# Reading a minibinder interface with an AraC effector-binding domain

The target is an AraC effector-binding domain-containing protein from Chloroflexota.

Target sequence: MSNLQVRIETLPKMRMISAYGFGAAPEEIAMKKMAAFMEEKGLLEGYGTTYPHYGFNNPSPSAGSPNYGYEIWVAVPAGVQPCGDLKEVQFGGGLYAVTRFENLEAIGSVWQALVQWREASPYQAAHHQWLERLFNPLEPDLSKSVFELYLPIRE

Starting minibinder: SLEELLERFVEIFARGDLEELERVLEENREEIIENLPEIRRAMARFYAHYLQAILRGEVGAEVDPEELEELYRFFREVMDEYEENKEEYEEELR

All structures and binding effects here are computed rather than measured, and may be mistaken.

## The target's loops and the W130 patch

Does E7→Q, in the binder's first helix, reduce affinity for the target? No, it is predicted to raise it. E7 rests against the target's loop residue P66, whereas Q7 hydrogen-bonds to neighboring N67. Binder F46 also gains contact with P66, and binder H49 with target Y68. A neutral amide, able to both donate and accept hydrogen bonds, may suit this loop better than a carboxylate. This variant becomes the current lead.

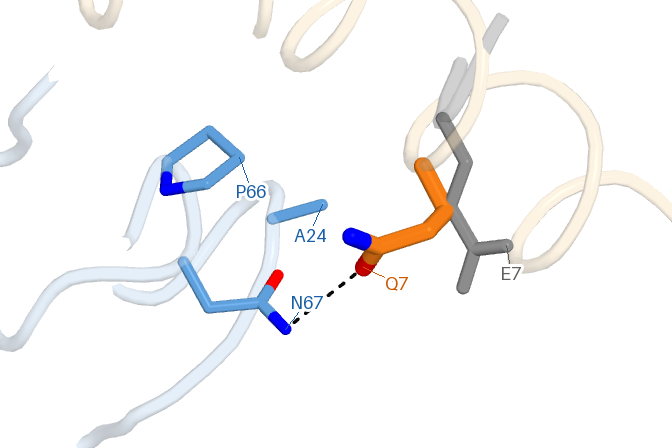
E7→Q beside target A24, P66 and N67, with the old side chain gray, the new one orange and target residues blue. The close-ups each come from a single predicted structure, whose polar contacts are dashed; the text goes by what most predictions agree on, which may be fewer bonds.

Does R56→F, in the binder's second helix, leave binding unchanged? No, predicted binding goes down. Arginine lies against target W130, and phenylalanine adds W111, V115 and L151, while binder A44 loses target L104. The extra hydrophobic contacts do not explain the decline, though a rigid ring may be awkward to accommodate. The lead stays.

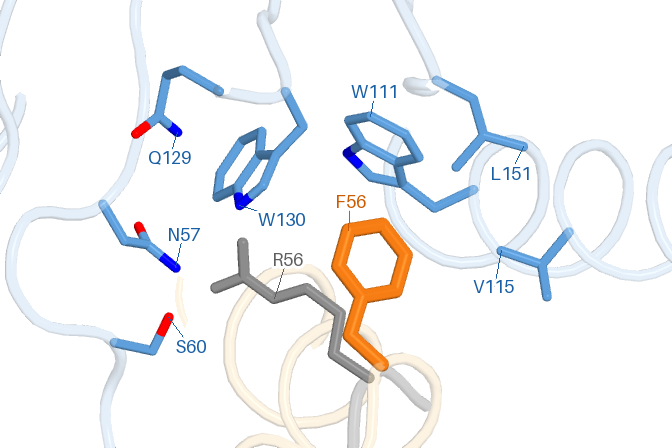
R56→F with target residues including W111, V115, W130 and L151.

Would the R15→K variant outcompete the current lead? Plausibly not; they look evenly matched in the prediction. Neither side chain makes lasting contact with the target from this spot in the binder's first helix, and the positive charge is preserved. R15 is kept.

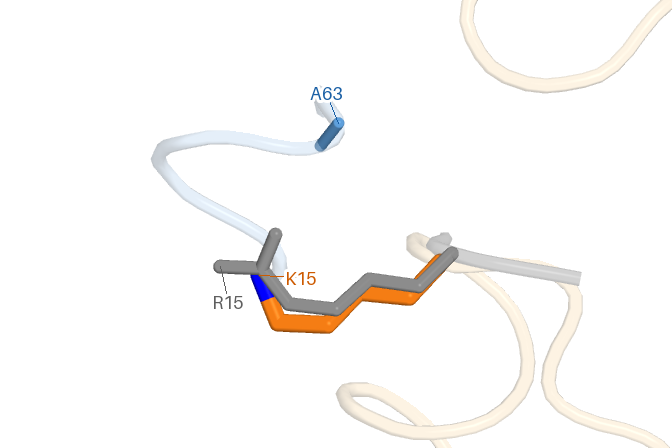
R15→K near target A63.

Does Y50→V, in the second helix, weaken or strengthen the binder's grip? It is predicted to weaken it. Tyrosine lies against the target's loop at P61 and S62, but valine only grazes P61. Binder H49 also loses its hydrogen bond to target E132, although binder Q52 gains one. Valine is probably too short to cover the loop, and Y50 stays.

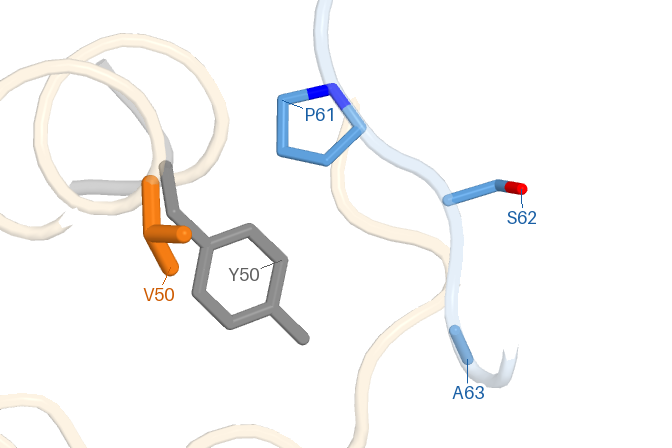
Y50→V beside target P61, S62 and A63.

## Around target E105 and W130

Does R76→N, in the binder's third helix, reduce affinity? Yes, the modelled affinity falls. Arginine packs against the target's helical E105 and forms a salt bridge with it, while the shorter, neutral asparagine hardly reaches it. Binder Q7 also loses its bond to N67. Lost reach, lost charge or both could be responsible, and the replacement is dropped.

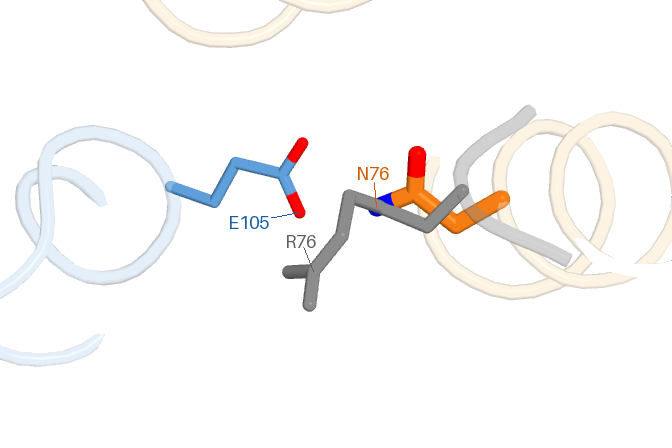
R76→N opposite target E105.

Does R76→K leave binding unchanged? Yes, predicted binding is about the same. Lysine still packs against target E105, though without the salt bridge. That particular bridge therefore seems dispensable when the side chain remains long and positive. With nothing gained, R76 stays.

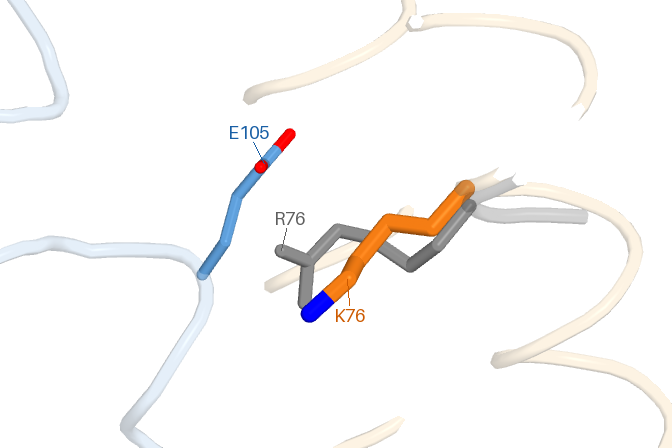
R76→K opposite target E105.

Would the R56→P variant outcompete the current lead? No, it is predicted to lose by a wide margin. Proline gives up the contact with target W130 and finds no steady substitute. Binder Y47 loses target G108, and binder H49 stops packing against E132. Proline lacks the backbone NH that helical hydrogen bonding needs, so it may disturb the binder's main contact helix. It is discarded.

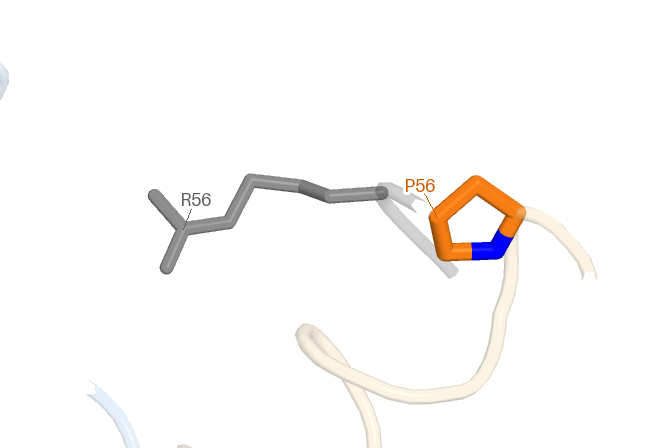
R56→P, with the old binder laid onto the new pose and no target residue near enough to draw.

What does R56→M do to the grip? The predicted grip is essentially unchanged. Methionine keeps target W130 and adds W111, while binder R41 loses its salt bridge to target E28. Like arginine, methionine is long and flexible, which suggests that shape matters more here than charge. The lead retains R56.

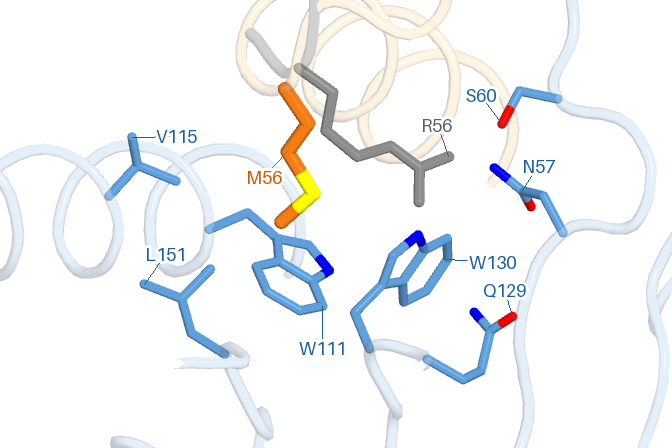
R56→M with target residues including W111, V115 and W130.

## The P61 loop and the L104 helix

Does F46→Y, in the binder's second helix, reduce affinity? No, the computed affinity rises. The ring keeps its contacts with target P61, P66 and Y68, and the residue now hydrogen-bonds to the backbone of S62. Binder Q7 trades its N67 bond for one to the backbone of G64. The added hydroxyl plausibly anchors the loop without sacrificing aromatic packing. This variant, carrying both Q7 and Y46, becomes the current lead.

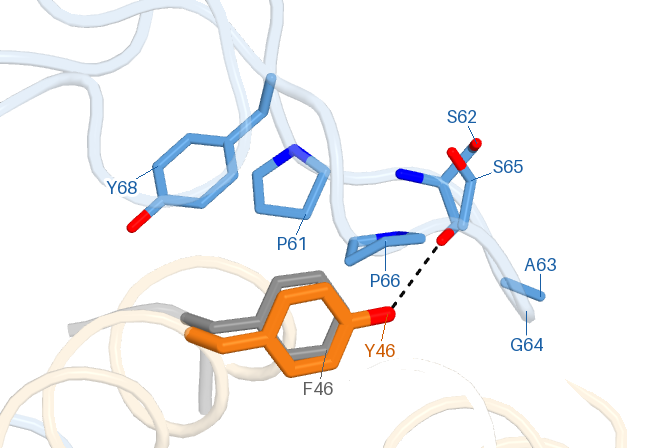
F46→Y beside the target's P61–P66 loop and Y68.

Does A44→M, also in the second helix, leave binding unchanged? No, predicted binding drops sharply. Both residues touch target L104 and E105, but with methionine, binder R40 loses its salt bridge to E105, Y47 loses G108 and A48 loses I107. The larger side chain probably wedges apart closely fitted helices. A44 stays.

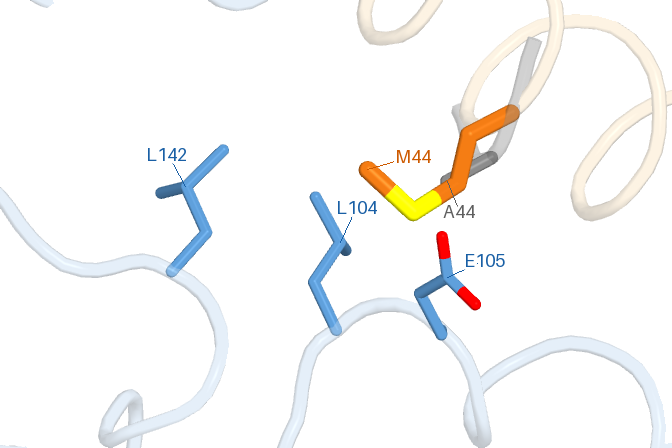
A44→M beside target L104, E105 and L142.

Would the A14→S variant outcompete the current lead? No, it would be expected to lose. From the binder's first helix, serine keeps alanine's contact with target A63 and adds a hydrogen bond to the backbone of G64. However, binder Q7 loses its own bond to G64, and Y46 loses its bond to S62. The new hydroxyl may upset a better arrangement along the loop, so A14 is retained.

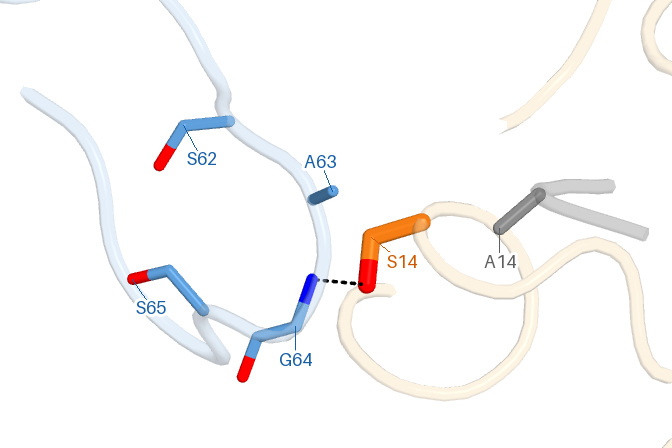
A14→S beside target S62, A63, G64 and S65.

## Along the target's helical face

With Y46 in place, does R76→K loosen or tighten the grip? Neither; the prediction is again about level. As in the earlier lysine step, packing against target E105 survives without the salt bridge. The lead keeps arginine.

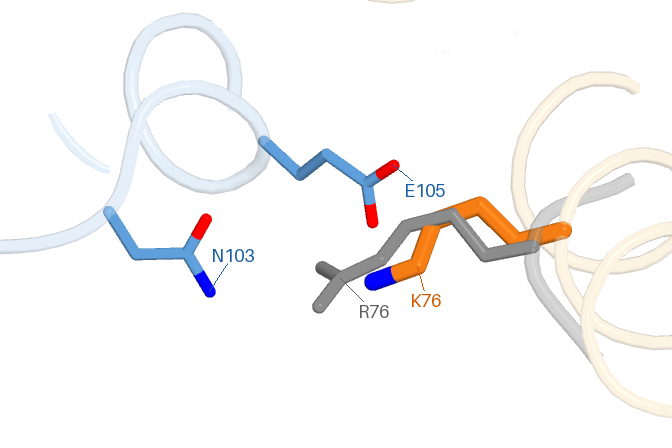
R76→K near target N103 and E105.

Does R56→I reduce affinity? Yes, it is predicted to. Where arginine rests on target W130, isoleucine merely brushes W130 and V115. The binder shifts its pose, and its Q7 and V10 lose contact with G64. Isoleucine is shorter and branches near the backbone, so it may lack the reach and flexibility of arginine or methionine. R56 stays.

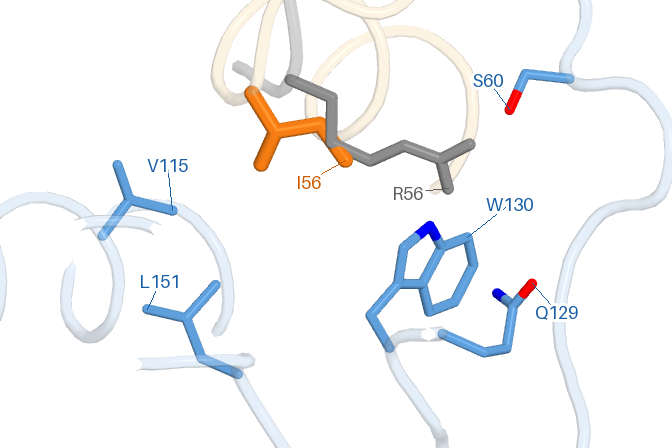
R56→I with target residues including V115, Q129 and W130.

Does L55→V, in the binder's second helix, leave binding unchanged? No, modelled binding falls steeply. Leucine touches W111, Q112 and V115 on a target helix, and valine retains only V115. Binder L51 loses target G108, and binder D80 comes close to the like-charged E105. The smaller side chain probably leaves this largely hydrophobic patch underfilled. L55 is kept.

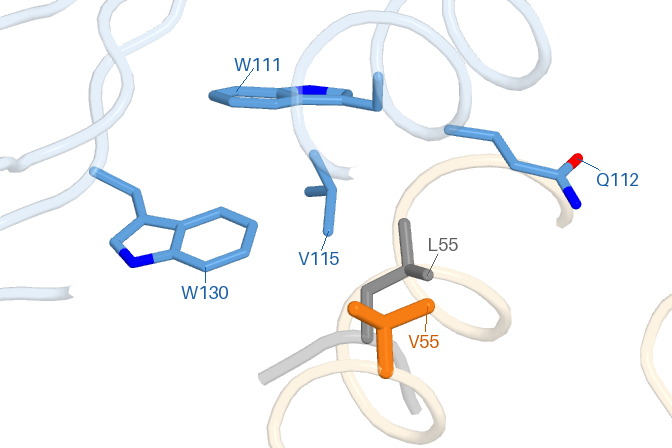
L55→V beside target W111, Q112, V115 and W130.

Would the E69→I variant outcompete the current lead? Plausibly not; their predicted binding is about equal. In the binder's third helix, glutamate hydrogen-bonds to target Q112, while isoleucine packs against it. Either kind of contact appears acceptable, and E69 stays.

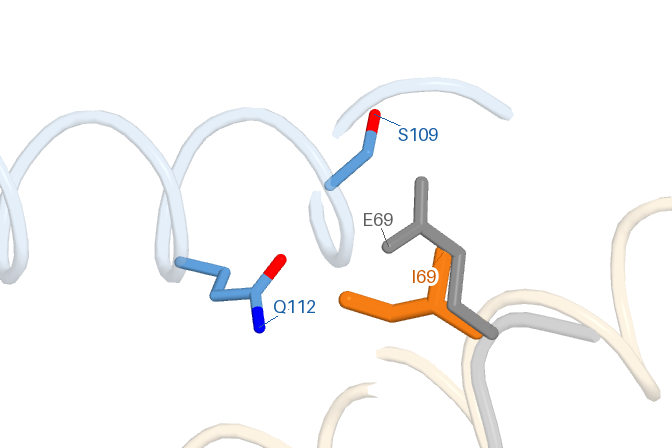
E69→I near target S109 and Q112.

## The interface as a whole

The best design carries E7→Q and F46→Y. It is predicted to bind better than the starting minibinder, and its interface is modelled with confidence.

Final sequence: SLEELLQRFVEIFARGDLEELERVLEENREEIIENLPEIRRAMARYYAHYLQAILRGEVGAEVDPEELEELYRFFREVMDEYEENKEEYEEELR

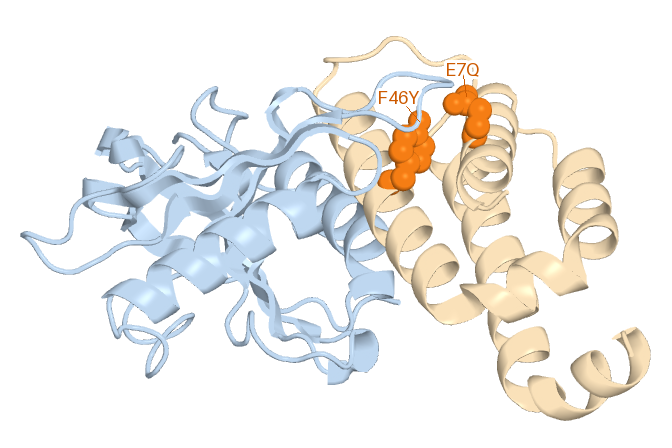
The final complex, with the target pale blue, the binder pale orange and the changed side chains as orange spheres.

The predictions favor a binder whose second helix carries most of the interface. Along the target's P61–P66 loop, they favor tyrosine at binder position 46 for packing and a backbone hydrogen bond, a large ring at 50, glutamine over glutamate at 7, and alanine over serine at 14. Binder H49 bonds to target E27 and E132, and R41 and R45 pair with E28, though none of these was varied.

Against the target's helical face and W130, they favor a small residue at binder position 44, leucine's reach at 55, and a long, flexible arginine or methionine at 56. Opposite target E105, arginine or lysine serves at 76. Positions 15 and 69 tolerate the replacements tried.

The changes to avoid are added bulk at 44, shortened side chains at 50, 55 or 76, and phenylalanine, isoleucine or especially proline at 56. Extra contacts alone do not ensure better predicted binding, particularly when existing ones are lost.